# Editing a nanobody against methylmalonyl-CoA epimerase

The target is methylmalonyl-CoA epimerase from a Chloroflexota bacterium: MDQSPLAVHHIGVAVPSIDDAMHFYGEKLGLSLVESLELPERQLRVAFVKASNILIELLEPTDPDTTVARFIERRGPGLHHLCFGTPDIREHLRDLKDKGVELIDEAPRPGAQGEVAFLQPAAALGVLVELLQPAS

The starting nanobody, numbered sequentially along its chain, is: QVQLQESGGGLVQAGGSLRLSCVASGRPISDLAIVWFRQAPGKERKFVAAIFRSRALYAESVKGRFTISRDNAKNTVHLQMNSLKPEDTAVYYCHSVDRYTLDEYWGKGTQVTVSS

Structure prediction before any mutation:
């Protein structure tokens, strides 16, 4: 196993509108758009913008019954999740489970940037943590 | 490897129009997000507009005056700049980031000068 610390891949930010968010992240902060996708099966639009060292994932719900829409309703727009990259998501999930970490996803599933799995927020002191094995 | 080349800059009077082009090579433009930035002398580089597939995003200061579009057959992104103002004077750069490697690609820039 690689002895290096995990890298943060991205920070997810729940926003009511990507267009409006880009007035801050694009225009005021100067971050570049990397990708913008519609994910109809998840009822989301996403846009990735690049900071020097990580990505910011802007998550816009397209339906009020999505988890992201409920997040915004309950907590307002803001920091949604923290994502760490891993070279082997299946091995990593097994290791976390053996250490007693509660998982939302027992097995990886497809995400915008590769295979993903979420941990229970209680395991990370209330922070929603995502693991990502990047595509390729 | 992606290479980007801007063209279409020049001198124009306030109220005029210019059309900038960003030609990509090495990869299809349909796979890239293309972002226009501009930089006035002594100032920080500022976001102007971006396009990925059919999604276009604009800085507030140019919304309604500038239009970004893509021509996949020519592997080119255009920035149509109407109702130009002296504060639009800058070097305009096109920029892209590889979504997998996060490598950044910049054009060399094209000068736009808007006289009052």
């Amino acid at each position: 196993m690689d002895q290096s610390p995990l890298a943060v891949h991205h920070i997810g930010v729940a926003v009511p509108s990507i267009d409006d968010a880009m007035h801050f992240y694009g225009e005021k902060l100067g971050l570049s758009l990397v990708e913008s996708l519609e994910l109809p099966e998840r009822q989301l639009r996403v846009a990735f913008v690049k900071a020097s060292n990580i990505l910011i994932e802007l998550l816009e719900p397209t339906d009020p019954d999505t988890t992201v829409a409920r997040f915004i309703e309950r907590r307002g727009p803001g920091l949604h999740h923290l994502c760490f990259g891993t070279p082997d998501i299946r091995e990593h999930l097994r290791d976390l489970k053996d250490k007693g970490v509660e998982l939302i996803d027992e097995a990886p599933r497809p995400g915008a940037q590769g295979e993903v799995a979420f941990l229970q927020p209680a395991a990370a002191l209330g922070v929603l943590v995502e693991l990502l094995q990047p595509a390729s | 490897q992606v290479q980007l080349q801007e063209s279409g800059g020049g001198l124009v009077q306030a109220g005029g129009s210019l059309r900038l082009s960003c030609v990509a090579s090495g990869r299809p433009i349909s796979d890239l997000a293309i972002v226009w930035f501009r930089q006035a002398p002594g100032k920080e580089r500022k976001f102007v507009a971006a396009i990925f597939r059919s999604r276009a995003l604009y800085a507030e200061s140019v919304k309604g005056r500038f239009t970004i579009s893509r021509d996949n057959a020519k592997n080119t992104v255009h920035l149509q700049m109407n109702s130009l103002k002296p504060e639009d004077t800058a070097v305009y750069y096109c920029h892209s980031v590889d979504r997998y490697t996060l490598d950044e690609y910049w054009g060399k820039g094209t000068q736009v000068t808007v006289s009052s």

All structures and binding effects here are computed rather than measured, and may be mistaken.

## Trial 1: p.Arg99Met

All told, the p.Arg99Met variant is predicted to bind far more weakly than the starting design, which remains the reference, meaning the best design so far. In the binder's CDR3, Arg99 lies against target Glu35 and forms a salt bridge with it. Methionine is also long but has no charge, which probably explains the loss. The variant cannot be placed reliably on the target, so its contacts are unknown.

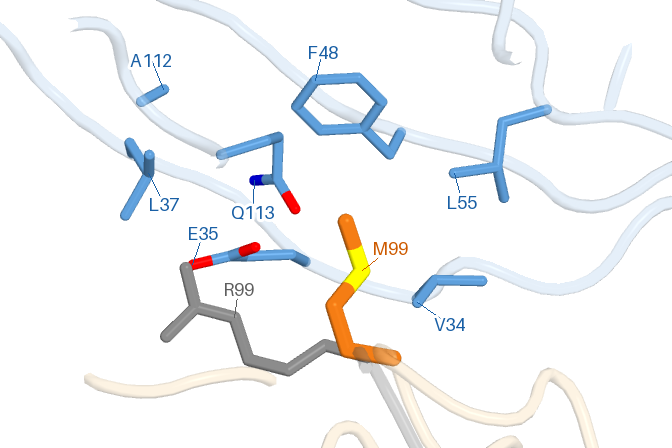
The p.Arg99Met edit, with the old side chain gray, the new one orange, and target residues including Val34 and Glu35 blue. Each close-up shows one of several predicted models, with close polar atoms joined by dashes; the text counts only contacts that most of the models share.

## Trial 2: p.Leu102Pro

The p.Leu102Pro edit severely compromises predicted affinity. CDR3 Leu102 rests against target Lys50 and Leu55, while the variant has no dependable placement. Proline offers less nonpolar reach and constrains the backbone, and either effect could unsettle the loop.

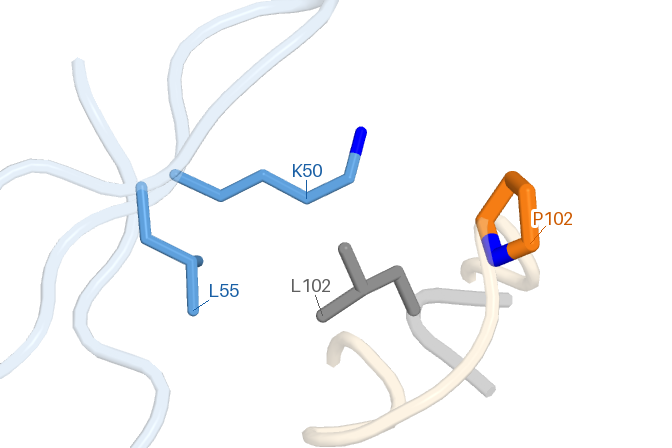
The p.Leu102Pro variant laid onto the reference pose, beside target Lys50 and Leu55.

## Trial 3: p.Val35Leu, p.Ala59Pro, p.Glu104Val

Together, these edits are a large predicted loss for binding. In the reference, CDR1 Val35 meets target Ser32 and Leu33, CDR2 Ala59 meets target Glu27, and CDR3 Glu104 forms a salt bridge with target Lys50. Valine cannot keep that bridge, but with simultaneous edits and an uncertain pose, the cause stays open.

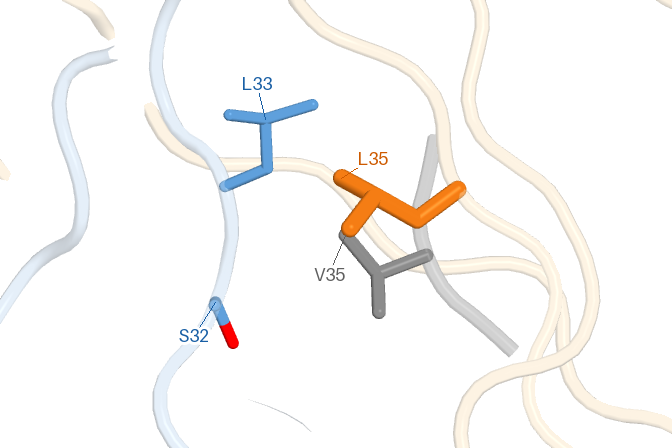
The p.Val35Leu edit beside target Ser32 and Leu33.

## Trial 4: p.Tyr58Trp, p.Ala59Thr, p.Leu102Arg

For this combination, the computed call is weakened binding relative to the reference. CDR2 Tyr58 only grazes target His23, and its neighbor Ala59 touches target Glu27. Arginine at binder position 102 would put a positive charge near target Lys50. Repulsion is plausible, though no trustworthy pose confirms it.

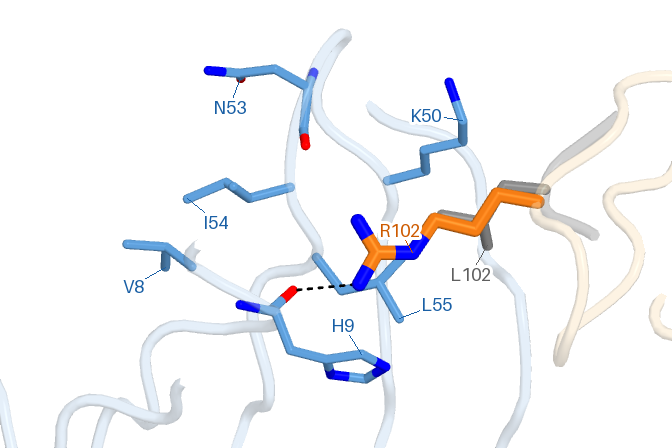
The p.Leu102Arg edit near target Lys50, Asn53 and Leu55.

## Trial 5: p.Leu57Met, p.Tyr58Asp, p.His95Phe

This variant is predicted to bind much less avidly than the reference. CDR2 Leu57 sits among target Asp19, Met22 and Leu33, and CDR3 His95 hydrogen-bonds to target Ser32. The new contacts are unresolved, but in the binder Phe95 cannot make that bond, Met57 is more flexible, and Asp58 adds charge near a target helix that already carries acidic residues.

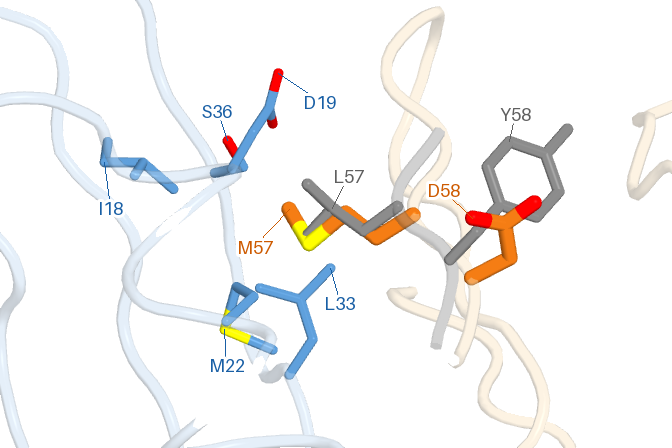
The p.Leu57Met and p.Tyr58Asp edits near target Asp19, Met22 and Leu33.

## Trial 6: p.Arg55Ile, p.Leu57Val, p.Arg99Lys

From what the model says, these edits likely diminish binding. CDR2 Arg55 forms a salt bridge with target Asp19 and a hydrogen bond with target Ser36, and an isoleucine side chain can supply neither. Binder Val57 shortens a nonpolar side chain, whereas Lys99 preserves its position's charge. Without a credible pose, their contributions remain unclear.

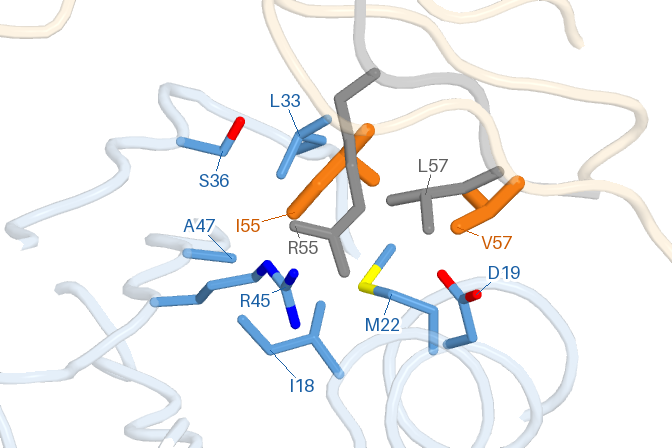
The p.Arg55Ile and p.Leu57Val edits near target Asp19, Met22 and Ser36.

## Trial 7: p.Leu57Ile, p.Val97Leu, p.Leu102Asn

All told, this variant is expected to bind far more weakly. CDR3 Val97 nestles against target Val34 and Lys50, where leucine may be too long. Binder Ile57 moves a branch toward the backbone, and Asn102 offers a polar group to target Leu55. Disturbed nonpolar packing is a reasonable guess, although the placement is unreliable.

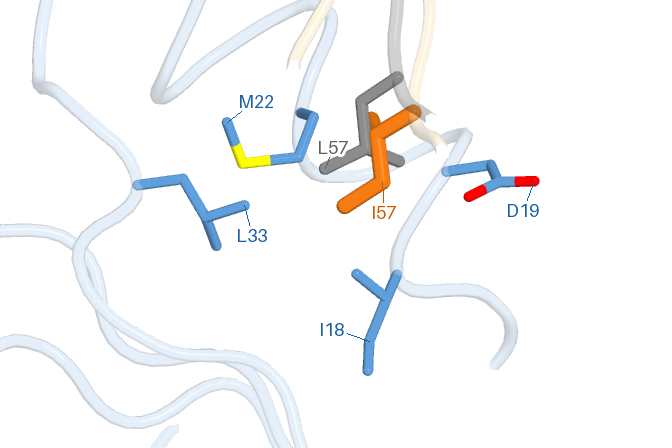
The p.Leu57Ile edit among target Ile18, Asp19, Met22 and Leu33.

## Trial 8: p.Ala50Ser, p.Arg55Pro, p.Arg99Pro

These edits severely compromise modelled affinity. Serine adds polarity where CDR2 Ala50 touches target Leu33. The prolines remove the partners of target Asp19 and Glu35 while constraining both loops, which may be why no convincing pose emerges.

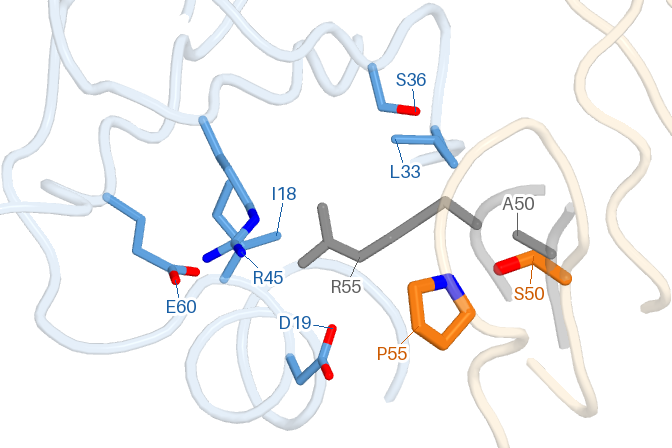
The p.Arg55Pro and p.Ala50Ser edits near target Asp19, Leu33 and Ser36.

## Trial 9: p.Leu32Ile, p.Phe52Tyr, p.Ser54Asp

This set is predicted to be roughly binding-neutral and is not carried forward. Binder positions 32 in CDR1 and 54 in CDR2 make no lasting target contact before or after. In CDR2, Tyr52 lies against target Glu35 and Ser36 just as phenylalanine does, so its hydroxyl appears to add little.

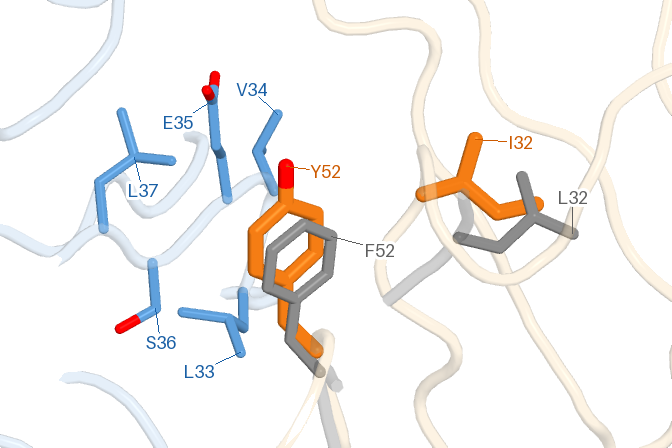
The p.Phe52Tyr and p.Leu32Ile edits with target Leu33 through Leu37.

## Trial 10: p.Ala33Met, p.Leu57Ile, p.Val97Ala

Here the computed call is greatly weakened binding. CDR1 Ala33 fits against target Leu33 and Val34, where methionine may lack room. Binder Ala97 would reach less far toward target Val34 and Lys50, and Ile57 reshapes the contact with target Met22. The pose is too uncertain to test these ideas.

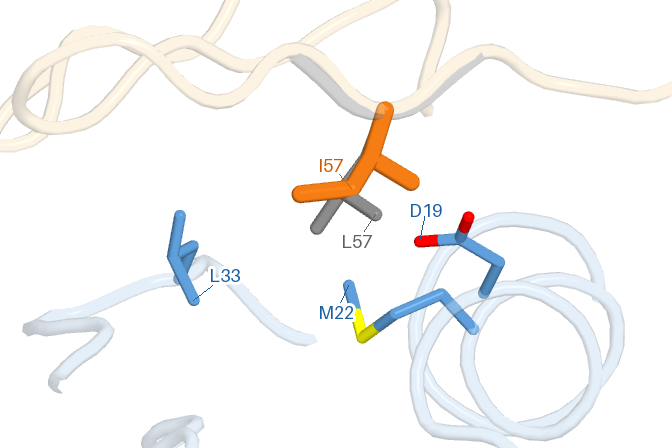
The p.Leu57Ile edit, with the variant laid onto the reference pose, near target Asp19, Met22 and Leu33.

## Trial 11: p.Ala33Leu, p.Leu57Phe, p.Tyr100Asp

This variant is expected to bind far less avidly than the reference. Binder positions 33 and 57, both touching target Leu33, grow larger, and CDR3 loses the Tyr100 ring that brushes target Ala135. No reliable pose results. Crowding at binder position 33 would also fit trial 10, but neither trial isolates it.

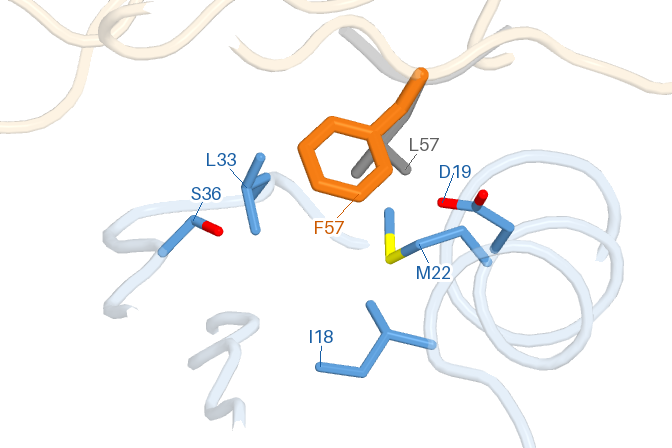
The p.Leu57Phe edit near target Ile18, Met22 and Leu33.

## Trial 12: p.His95Leu

According to the model, p.His95Leu likely diminishes binding sharply. Leucine cannot reproduce the histidine's hydrogen bond to target Ser32. Although the new contacts cannot be read, this lone edit suggests that the polar contact matters.

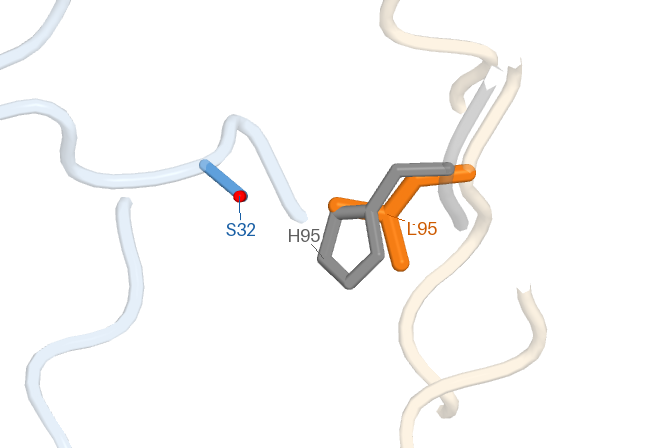
The p.His95Leu edit beside target Ser32.

## Trial 13: p.Phe52His

All told, the p.Phe52His variant is predicted to bind more strongly, and it becomes the reference. Histidine keeps a ring against target Glu35 and Ser36 and adds a hydrogen bond to the Ser36 backbone. Neighboring binder Arg53 also bonds to that backbone and gains a salt bridge with target Glu35. These polar contacts along the target strand seem to outweigh a new approach of like charges, binder Arg55 and target Arg45.

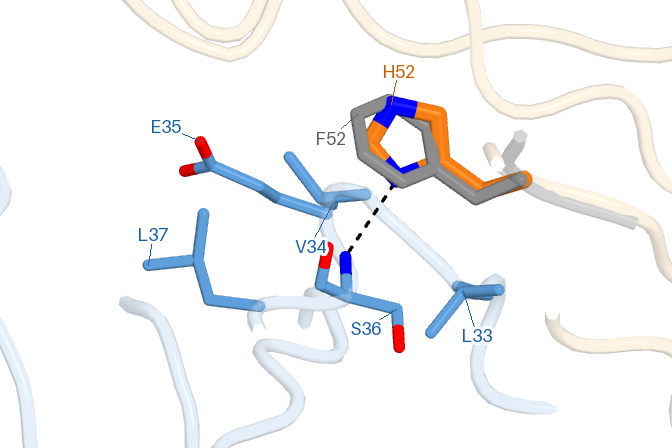
The p.Phe52His edit alongside target Glu35 and Ser36.

## Trial 14: p.His95Tyr

The p.His95Tyr edit heavily compromises predicted affinity. Tyrosine still touches target Ser32, but the hydrogen bond disappears. Taken with the leucine result, this suggests that the site needs a precisely placed polar atom, which the longer tyrosine fails to offer.

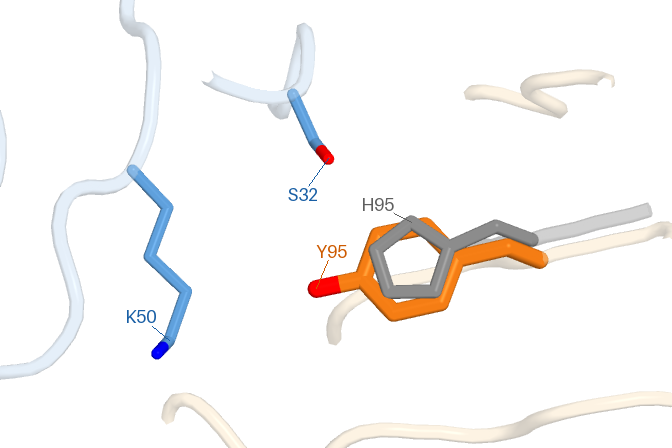
The p.His95Tyr edit near target Ser32 and Lys50.

## Trial 15: p.Ala50Thr, p.Ala56Thr, p.Arg99Lys

These edits are a predicted gain for binding, and all enter the reference. Binder Lys99 keeps the salt bridge with target Glu35, Thr50 only skims target Leu33, and CDR2 position 56 still makes no consistent contact.

Elsewhere, binder His52 gains hydrogen bonds to target Glu35 and Ser36, and binder Leu57 reaches target His23. Binder Val35 loses target Leu33, framework Phe37 loses target Ser32, and binder Arg55 gives up its hydrogen bond to target Ser36. This mixed exchange does not clearly explain the gain or single out an edit.

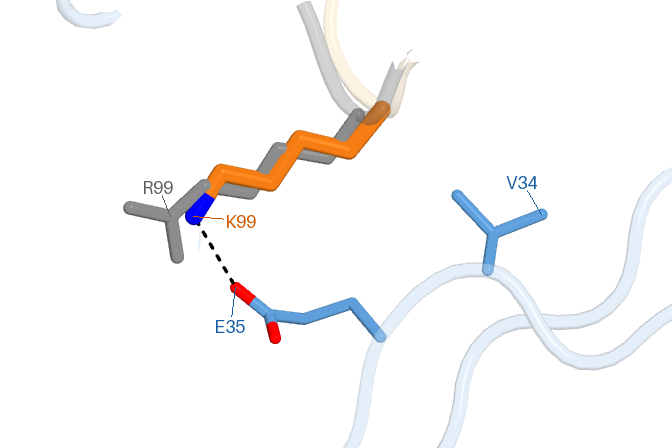
The p.Arg99Lys edit beside target Val34 and Glu35.

## Trial 16: p.Thr50Ala, p.Leu57Phe, p.Ala59Arg

For these edits, the computed call is improved binding, and the variant becomes the reference. Binder Ala50 recovers its contact with target Leu33. Where binder Leu57 touches target Met22 and His23, Phe57 spans target Ile18, Met22 and Leu33, a nonpolar patch suited to a broad ring. Binder Arg59 leans on target Glu27 without a salt bridge.

Binder Val35 and Phe37 regain their lost contacts and framework Phe47 reaches target Met22, while binder His52 loses the bonds gained in trial 15. Fuller packing may explain the result, but the credit is shared. Phe57 also appears in trial 11, showing that a losing combination need not condemn each of its edits.

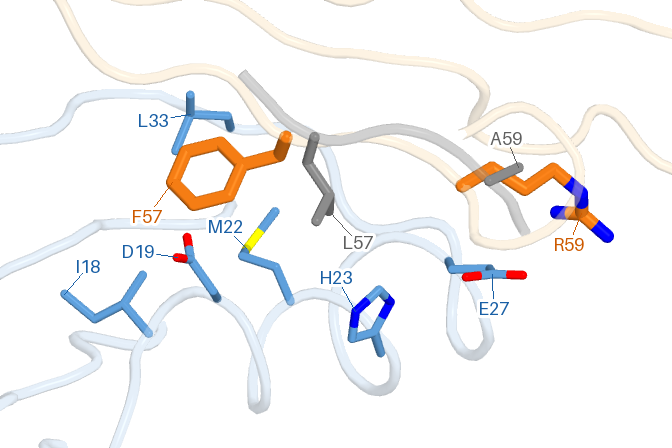
The p.Leu57Phe and p.Ala59Arg edits near target Ile18, Met22, Glu27 and Leu33.

## Trial 17: p.Val35Ile, p.Phe57Ile, p.Leu102Gln

This variant is predicted to bind much less avidly than the reference. Binder Ile57 retains only target Met22, binder Ile35 loses target Ser32, and the framework contacts gained in trial 16 vanish. Binder Gln102 still meets target Lys50 and Leu55, though with a more polar side chain. Binder Arg55 regains its bond to target Ser36 and binder Arg59 forms a salt bridge with target Glu27, but these apparently cannot offset the thinner packing.

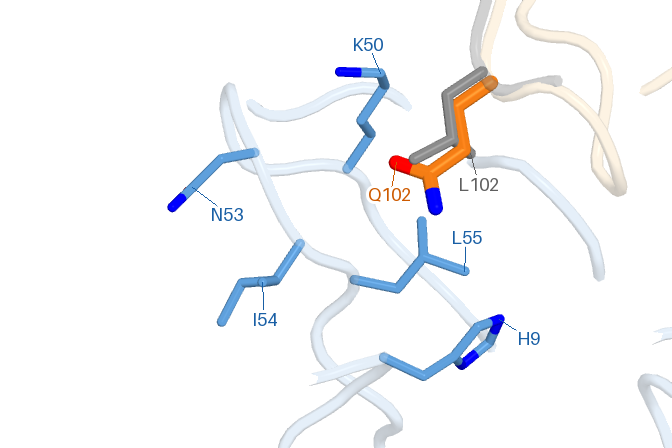
The p.Leu102Gln edit near target Lys50 and Leu55.

## Trial 18: p.Val35His

From what the model says, p.Val35His likely diminishes binding. Histidine keeps contact with target Ser32 and Leu33 and adds a hydrogen bond to the Leu33 backbone. However, binder Phe37, Phe47 and Ala50 lose target Ser32, Met22 and Leu33, respectively. The larger ring seems to gain its bond at the expense of its neighbors' fit.

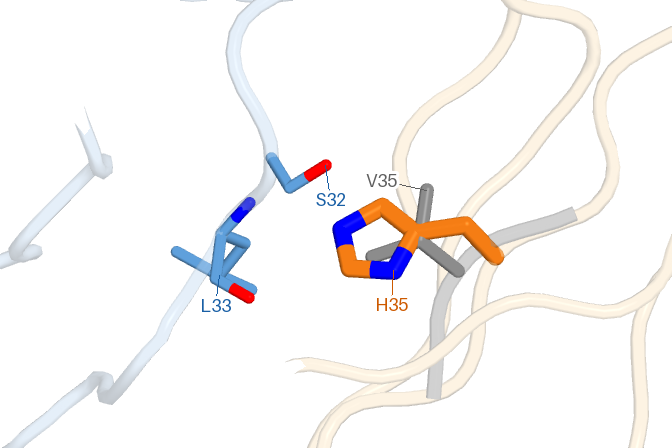
The p.Val35His edit beside target Ser32 and Leu33.

## The resulting design

The best design overall comes from trial 16: QVQLQESGGGLVQAGGSLRLSCVASGRPISDLAIVWFRQAPGKERKFVAAIHRSRTFYRESVKGRFTISRDNAKNTVHLQMNSLKPEDTAVYYCHSVDKYTLDEYWGKGTQVTVSS

It carries p.Phe52His, p.Ala56Thr, p.Leu57Phe, p.Ala59Arg and p.Arg99Lys. Its interface is modelled with confidence, and its predicted binding is far better than the starting design's.

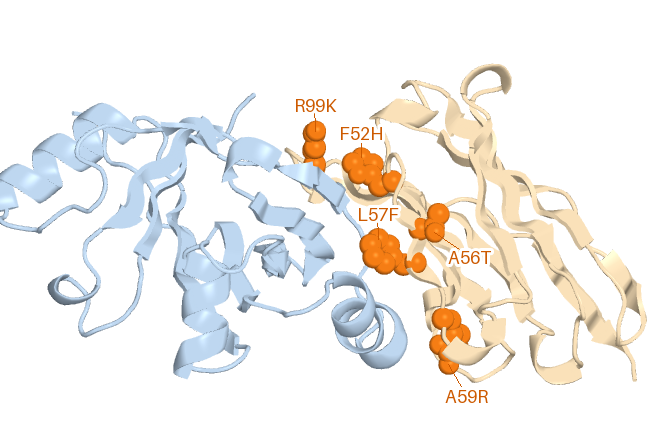
The whole final complex, with the target pale blue, the binder pale orange, and side chains that differ from the start as orange spheres.

## What this target wants from a binder

The predictions favor a close nonpolar fit around target Ser32 to Val34, supplied by the binder's small Ala33, Val35, Ala50 and Val97. Beside them, aromatic binder Phe57 covers target Ile18, Met22 and Leu33, framework Phe37 and Phe47 extend the packing, and binder Leu102 meets target Lys50 and Leu55.

They also favor well-placed polar partners: binder His95 for target Ser32, and binder His52 for the target Ser36 backbone. Positive side chains at binder positions 53 and 99 pair with target Glu35, binder Arg55 with target Asp19, and acidic binder Glu104 with target Lys50.

In the binder, single edits argue against replacing His95, removing the charge at 99, or placing proline at 102 or histidine at 35. Combined edits argue more tentatively against bulk at 33 and isoleucine or valine at 57. An added hydrogen bond appears worthwhile when the surrounding packing survives.